Target: Death domain-containing protein from Paraburkholderia phenazinium, possibly a single domain of it: MISRLSERENALEHINAICLRLFDIWCQRRSTTALTYLLHCWPLMDSRPATVRRLHKTLSELRRTHLETIDAETEQALFELADWTDEILQDAPLPDRSLPMANRELVHAISG

Starting nanobody (VHH), numbered sequentially along the chain: EVQLVESGGGLVQAGGSLRLSCVASGIISSIEAMAWYRQPPGNERDWVATISGDFIPYADSVKGRFTVSRDNAKNTLYLQMNSLEPEDTATYYCWDLVRMIWGQGTLVTVSS

Folding the sequences together gives this model.
């Protein structure tokens, strides 16, 4: 098994690259709505699971509530982002029952 | 080698104004994508405003009161803060989105 630190560092690098790609796209489109969501949760202040979950939840909420900001390109980027956040979160301790139940990491990753 | 240094913070009464500066030192030829964030006491760092080319989005809480500008000859990003409120009390940070670096922050205290 690749070391957890190496897998985690790789996932964080991809998360940042995807977020920078989204930032560039939404700046070019002048989408203040999408940028407001992104910039309130990125850059990541640390790599704790709670911080990564907030990024995922915030952008999932954007996708769900502001479809006008999302097209095929940004939707694909958001799906890739969800995959990489899931990589970081797969072994994270669950904080309480308000988070996913038996397969909660998967439910959170896809429910966004 | 690149460092961001914020300055201009201080104590000001509600309704007052301050101008913050963020000087980029090292090998930087221009300011392309930078942002202002703030961290109120006991709270997480939160987005204030971004500059990317000629596009300058603001968080709703500061729109109309804060203005971002830049002086590329001096490698300096500015934040003009007017009509300050006690809720604007925070440590203000600049962030370089391309180089992924933070400044050390400058404290702004707004008294009633």
């Amino acid at each position: 098994m690749i070391s957890r630190l190496s897998e985690r560092e790789n996932a964080l690098e991809h998360i940042n690259a995807i977020c920078l790609r989204l930032f560039d796209i939404w700046c070019q489109r002048r989408s203040t709505t999408a940028l407001t969501y992104l910039l309130h949760c990125w850059p990541l202040m640390d790599s704790r699971p709670a911080t990564v979950r907030r990024l995922h939840k915030t952008l999932s909420e954007l996708r769900r509530t502001h479809l006008e900001t999302i097209d095929a390109e940004t939707e694909q980027a958001l799906f890739e982002l969800a995959d990489w956040t899931d990589e970081i979160l797969q072994d994270a301790p669950l904080p309480d029952r308000s988070l996913p139940m038996a397969n909660r990491e998967l439910v959170h990753a896809i429910s966004g | 080698e690149v460092q961001l240094v914020e300055s201009g913070g201080g104590l000001v009464q509600a309704g007052g104004s301050l101008r913050l500066s963020c000087v980029a030192s090292g090998i930087i030829s221009s300011i392309e994508a930078m942002a202002w964030y703030r961290q109120p006491p006991g709270n997480e760092r939160d987005w204030v405003a971004t500059i990317s080319g000629d596009f300058i989005p603001y968080a709703d809480s500061v729109k109309g009161r804060f203005t971002v500008s830049r002086d590329n000859a001096k490698n300096t990003l500015y934040l003009q803060m007017n009509s300050l409120e006690p809720e604007d009390t925070a440590t203000y940070y600049c962030w370089d989105l391309v180089r992924m670096i933070w400044g050390q922050g400058t404290l702004v205290t707004v008294s009633s």

All structures were modelled, and each gain, loss or lack of change in binding was computed rather than measured.

## Mutant 1: Phe55→Leu

Phe55→Leu, in the nanobody's CDR2, left predicted affinity about the same. The phenylalanine had rested against the target's Cys27, Arg30 and Leu35, and leucine kept all three while adding Thr32. A sizeable aliphatic side chain apparently served as well as the ring. The starting design remained the current lead.

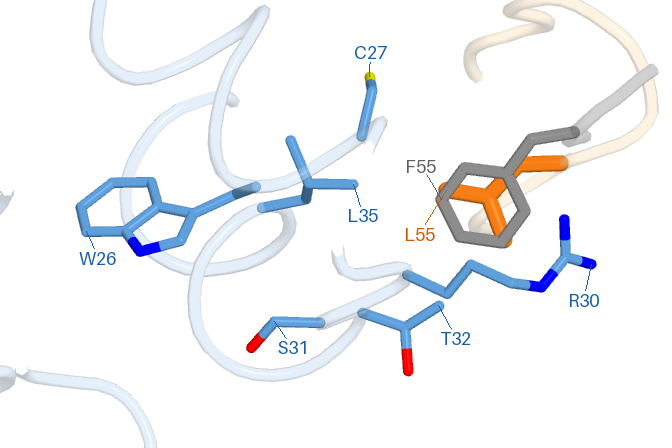
Phe55→Leu near target Cys27, Arg30, Thr32 and Leu35, with the old side chain gray, the new one orange and target residues blue. Here and below, any dashes link polar atoms that lie close in one sampled model; only those that persist from model to model count as bonds in the text.

## Mutant 2: Ile31→Leu

With Ile31→Leu in CDR1, predicted affinity held steady. Neither isomer made lasting contact with the target, which probably explains the indifference. Elsewhere, the nanobody's Leu97 and Met100 met target Pro43, while its Trp102 left Pro43 and Met45. The substitution was not kept.

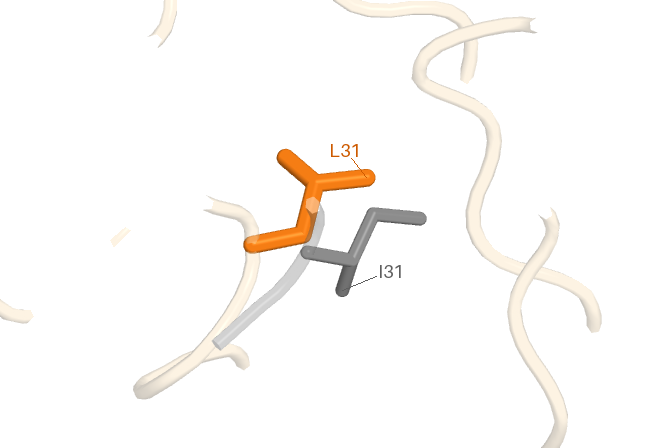
Ile31→Leu, with no target residue close enough to draw.

## Mutant 3: Thr50→Tyr

Predicted affinity fell sharply with Thr50→Tyr in CDR2. Threonine had sat against the target's Phe23, but the mutant could not be placed on the target with confidence, so its contacts were unknown. The much larger ring may not have fitted there. Thr50 stayed.

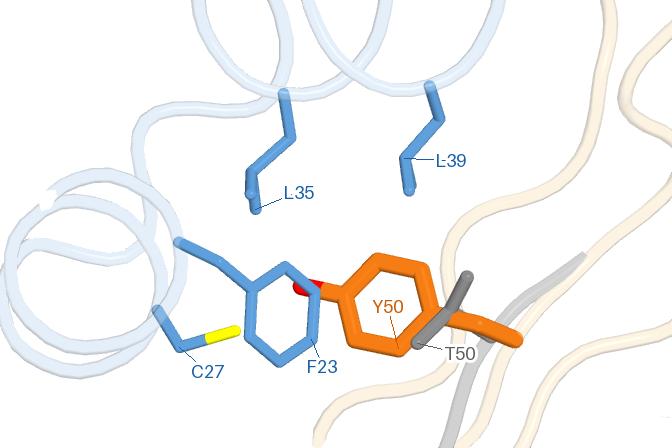
Thr50→Tyr with target Phe23, Cys27, Leu35 and Leu39.

## Mutant 4: Met100→Gln

Met100→Gln, in CDR3, raised predicted affinity. Methionine had lain against the target's Asn16 and Trp42. Glutamine gave up that packing and hydrogen-bonded to Asn16, while the nanobody's Trp95 picked up contact with Trp42. An amide of similar length to methionine seemed a better partner for the polar asparagine. This mutant became the current lead.

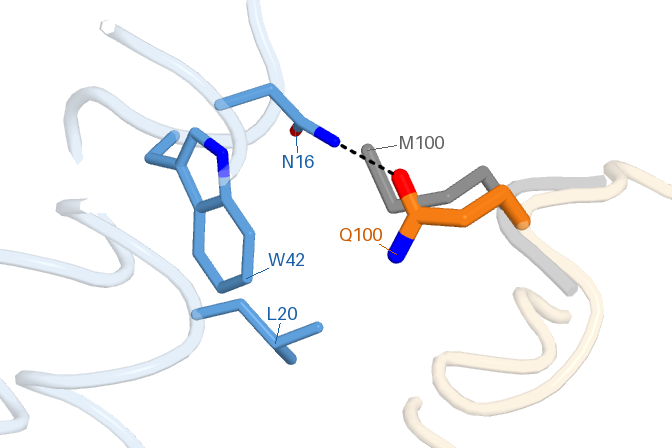
Met100→Gln with target Asn16, Leu20 and Trp42.

## Mutant 5: Ala33→Pro

Ala33→Pro, in CDR1, lowered predicted affinity. Alanine had no consistent target contact in the current lead, whereas proline touched the target's Phe23, and the nanobody's Ser52 lost contact with target Cys27. Proline restricts the backbone and lacks an amide hydrogen, which may have cost more than the new contact offered. Ala33 was retained.

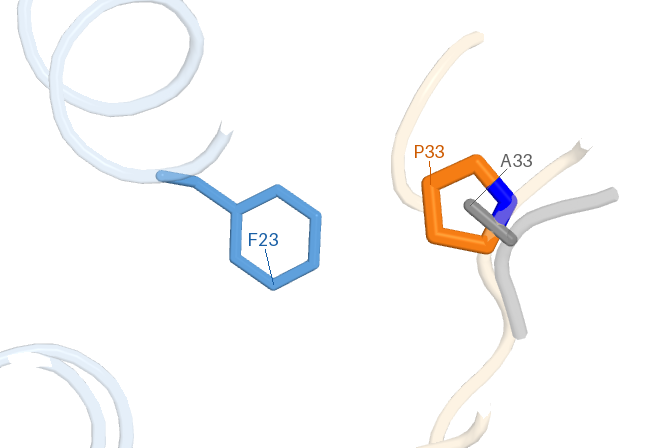
Ala33→Pro beside target Phe23.

## Mutant 6: Phe55→Thr

A large fall in predicted affinity followed Phe55→Thr in CDR2. Threonine still touched the target's Cys27 and hydrogen-bonded to its backbone, but no longer reached Arg30 or Leu35. The nanobody's Pro57 took up contact with Leu35, and its Asp46 lost a hydrogen bond to target His40. Since leucine had been tolerated, the site seemed to need hydrophobic bulk that a short polar residue could not supply. The current lead kept Phe55.

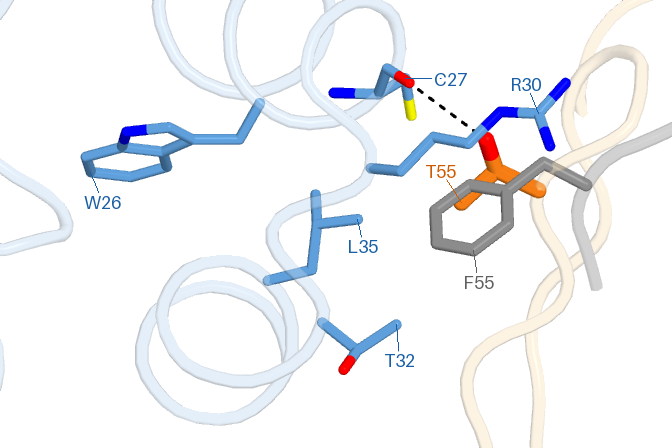
Phe55→Thr with target Trp26, Cys27, Arg30, Thr32 and Leu35.

## Mutant 7: Val98→Tyr

Predicted affinity rose with Val98→Tyr in CDR3. Valine had made no stable target contact. Tyrosine reached the target's helical Leu20 and Asp24, packing against both and hydrogen-bonding to Asp24. A long ring tipped with a hydroxyl plausibly suited this pairing of nonpolar and acidic residues. The nanobody's Ala33 also regained target Phe23, while its Ser52 drew back from Cys27. This mutant, carrying Tyr98 and Gln100, became the current lead.

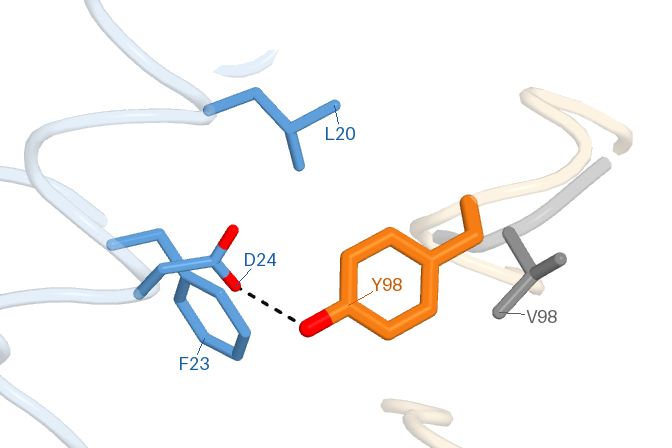
Val98→Tyr with target Leu20, Phe23 and Asp24.

## Mutant 8: Ser52→Gly

Ser52→Gly, in CDR2, brought predicted affinity down. Both residues only grazed the target's Phe23 and Cys27, so local contacts did not explain the fall. Glycine may have loosened the loop, and the hydrogen bond from nanobody Asp46 to target His40 also disappeared. Serine was kept.

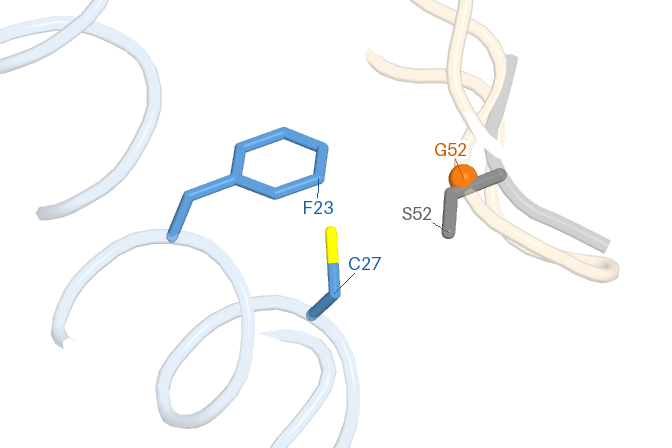
Ser52→Gly near target Phe23 and Cys27.

## Mutant 9: Tyr98→Leu

For Tyr98→Leu in CDR3, predicted affinity fell. Tyrosine's packing against target Leu20 and Asp24 vanished along with its hydrogen bond, and the nanobody's Ala33 slipped off target Phe23. Like valine before it, leucine found no lasting partner, suggesting that hydrophobicity was insufficient without tyrosine's reach or hydroxyl. Tyr98 remained in the current lead.

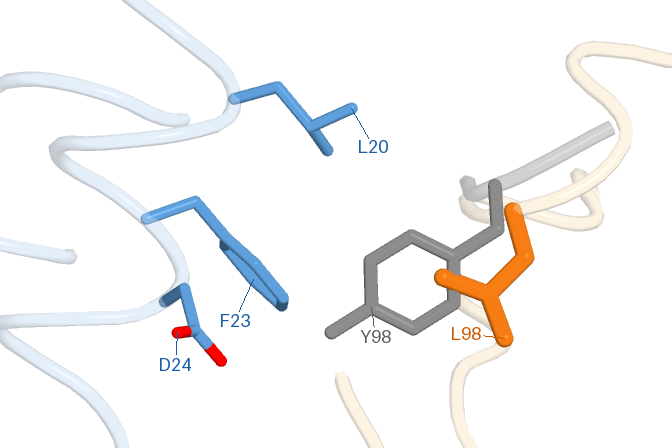
Tyr98→Leu with target Leu20, Phe23 and Asp24.

## Mutant 10: Asp54→Leu

Asp54→Leu, in CDR2, reduced predicted affinity. Aspartate had formed a salt bridge with Arg30 in a target loop, whereas the uncharged leucine merely brushed that arginine. The missing charge pair was the likely cause, although nanobody Asp46 also lost its bond to target His40. The substitution was dropped.

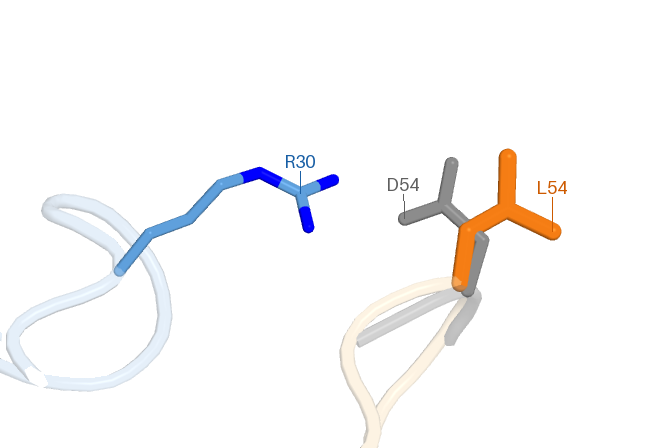
Asp54→Leu beside target Arg30.

## Mutant 11: Asp54→Pro

With Asp54→Pro, predicted affinity fell steeply. As with leucine, the salt bridge to target Arg30 dwindled to a glancing contact, and the bond between nanobody Asp46 and target His40 was lost. The contacts therefore did not explain the larger penalty, which may have come from proline distorting the CDR2 backbone. Asp54 stayed.

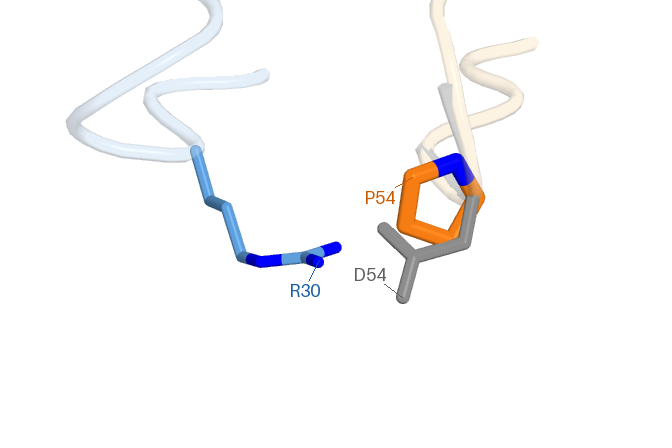
Asp54→Pro beside target Arg30.

## Mutant 12: Leu97→Ile

Leu97→Ile, in CDR3, made little difference to predicted affinity. Both side chains nestled against the target's Phe23 and Trp42. These aromatic residues seemed to accept either branching pattern in a hydrophobic partner of this size. The current lead was unchanged.

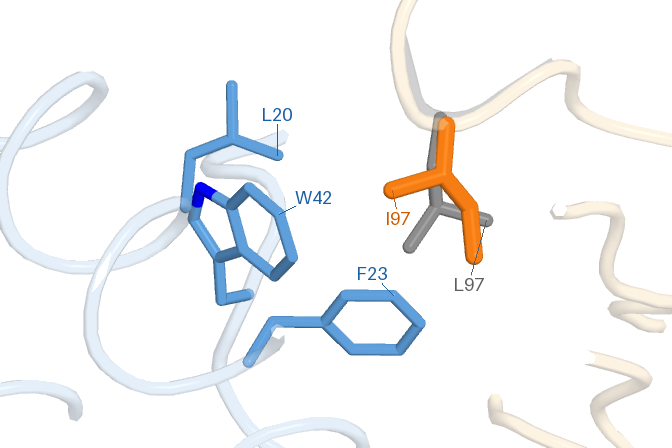
Leu97→Ile with target Leu20, Phe23 and Trp42.

## Mutant 13: Ser52→Phe

Predicted affinity was essentially unmoved by Ser52→Phe in CDR2. Phenylalanine settled against the target's Phe23 and Cys27, which serine had hardly reached. There was apparently room for a ring, but the extra contact brought no clear benefit. Taken with glycine, this suggested that having a side chain mattered more than its size. Ser52 was retained.

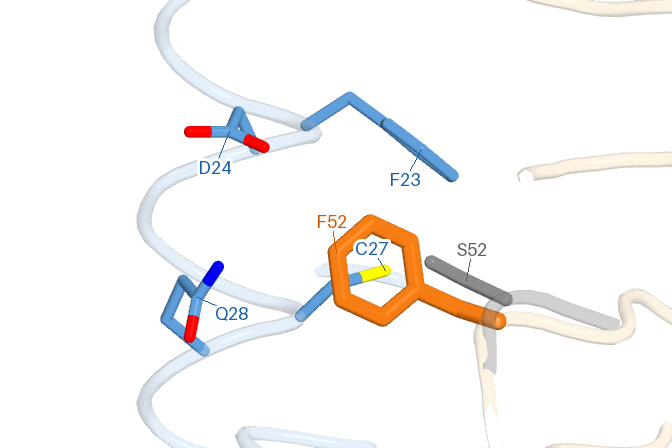
Ser52→Phe with target Phe23, Asp24, Cys27 and Gln28.

## Mutant 14: Gln100→Thr

Gln100→Thr, in CDR3, caused predicted affinity to fall. Glutamine's hydrogen bond to target Asn16 gave way to a faint contact, probably because threonine, though polar, was too short. The nanobody's Trp102 also left target Pro43 and Met45, which Leu97 and Trp95 respectively took up, and its Asp46 lost the bond to target His40. Gln100 was kept.

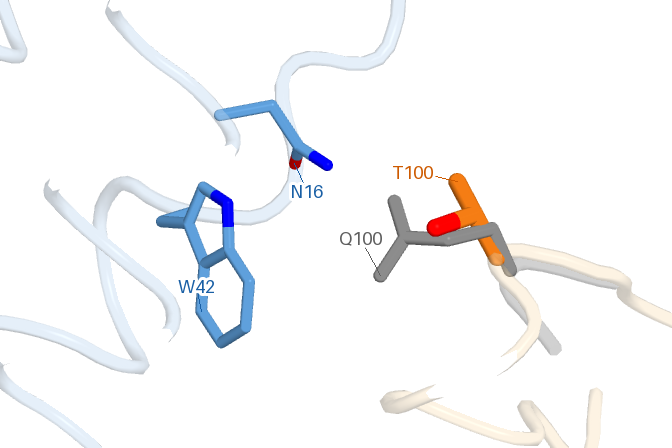
Gln100→Thr with target Asn16 and Trp42.

## Mutant 15: Trp95→Met

Predicted affinity declined with Trp95→Met in CDR3. Both residues touched the target's Pro43, but the nanobody's Gln100 lost its hydrogen bond to target Asn16. New contacts from nanobody Ser52, Leu97 and Tyr98, to target Cys27, Pro43 and Phe23 respectively, did not compensate. The broad indole may have offered proline a better surface or helped hold CDR3 in position. Trp95 remained.

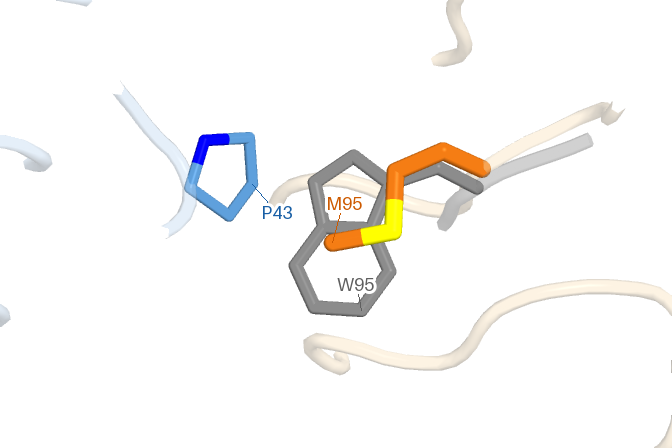
Trp95→Met beside target Pro43.

## Mutant 16: Thr50→Asp

Thr50→Asp, in CDR2, sent predicted affinity far down. Aspartate kept threonine's contact with target Phe23 and added Leu39, but placing a carboxylate between these nonpolar residues probably carried a heavy desolvation cost. Together with tyrosine, it pointed to a site suited to a small, uncharged side chain. The current lead kept Thr50.

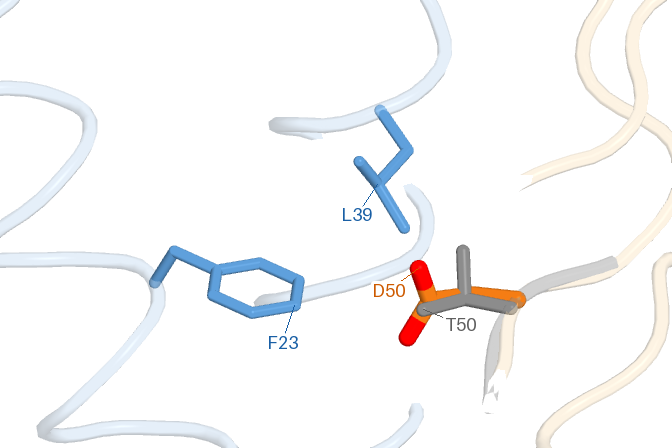
Thr50→Asp with target Phe23 and Leu39.

## Mutant 17: Asp54→Tyr

With Asp54→Tyr in CDR2, predicted affinity dropped. The salt bridge to target Arg30 was lost, and tyrosine scarcely touched the arginine, although aromatic rings can stack with guanidinium groups. No other contacts changed, which strengthened the inference that the negative charge mattered. Aspartate was retained.

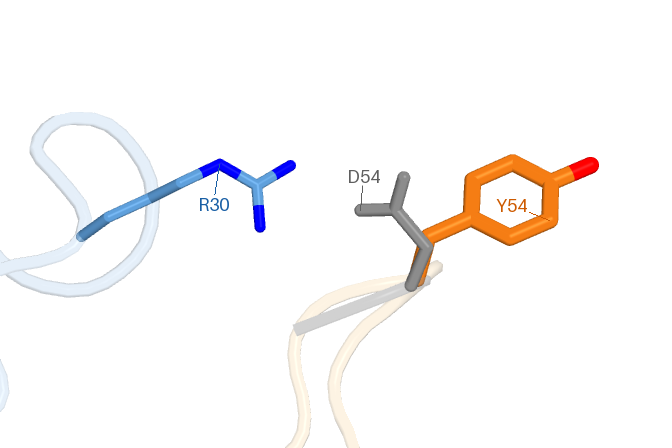
Asp54→Tyr beside target Arg30.

## Mutant 18: Phe55→Leu

Phe55→Leu, now made alongside Tyr98 and Gln100, again left predicted affinity about level. Leucine held the target's Cys27 and Arg30 but lost Leu35. The nanobody's Tyr98 gained target Phe23, while its Tyr37 and Asp46 lost hydrogen bonds to the target's Leu39 backbone and His40 respectively. Losing the His40 bond was thus unlikely to explain the earlier falls by itself. Phe55 stayed.

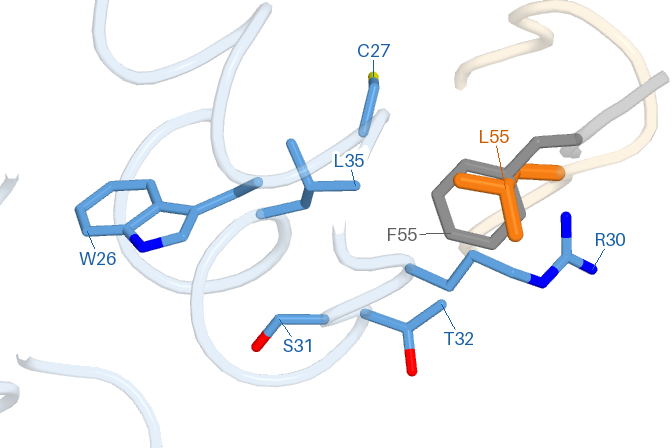
Phe55→Leu with target Trp26, Cys27, Arg30, Ser31, Thr32 and Leu35.

## The resulting design

The best design was mutant 7, which combined Met100→Gln and Val98→Tyr. Its interface was modelled with confidence, and its predicted affinity was far above that of the starting nanobody.

Final sequence: EVQLVESGGGLVQAGGSLRLSCVASGIISSIEAMAWYRQPPGNERDWVATISGDFIPYADSVKGRFTVSRDNAKNTLYLQMNSLEPEDTATYYCWDLYRQIWGQGTLVTVSS

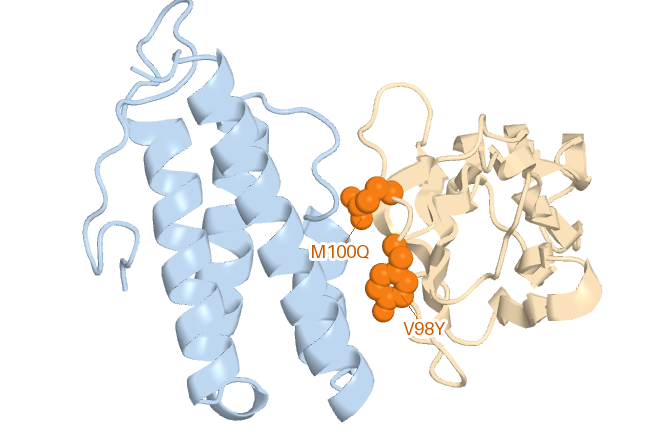
The final complex, with the target pale blue, the nanobody pale orange and side chains differing from the start as orange spheres.

## What the predictions favored

In the modelled complex, the nanobody's framework covered much of the site. Its Tyr37 hydrogen-bonded to the backbone of target Leu39 and Trp42, and its Trp47 lay against target Thr36, Leu39 and His40. Nanobody Trp102 covered target Pro43 and Met45, while Glu44 and Asp46 paired with target Arg54 and His40 respectively. These framework positions were not varied, so their preferences remained untested.

Among the nanobody's loops, the predictions favored polar groups that could reach a matching partner: tyrosine at 98 for target Leu20 and Asp24, glutamine at 100 for target Asn16, and aspartate at 54 for target Arg30. Nonpolar surfaces were best met by phenylalanine or leucine at 55 near target Cys27 and Leu35, leucine or isoleucine at 97 against target Phe23 and Trp42, and tryptophan at 95 against target Pro43. Position 50, facing target Phe23, did best with the small, neutral threonine.

The predictions argued against bulk or negative charge at nanobody position 50, proline at 33 or 54, glycine at 52, removing the charge at 54, threonine at 55 or 100, and smaller nonaromatic residues at 95 or 98. Extra contact alone did not ensure higher predicted affinity, and both gains came with a new hydrogen bond from CDR3 to a polar side chain on the target.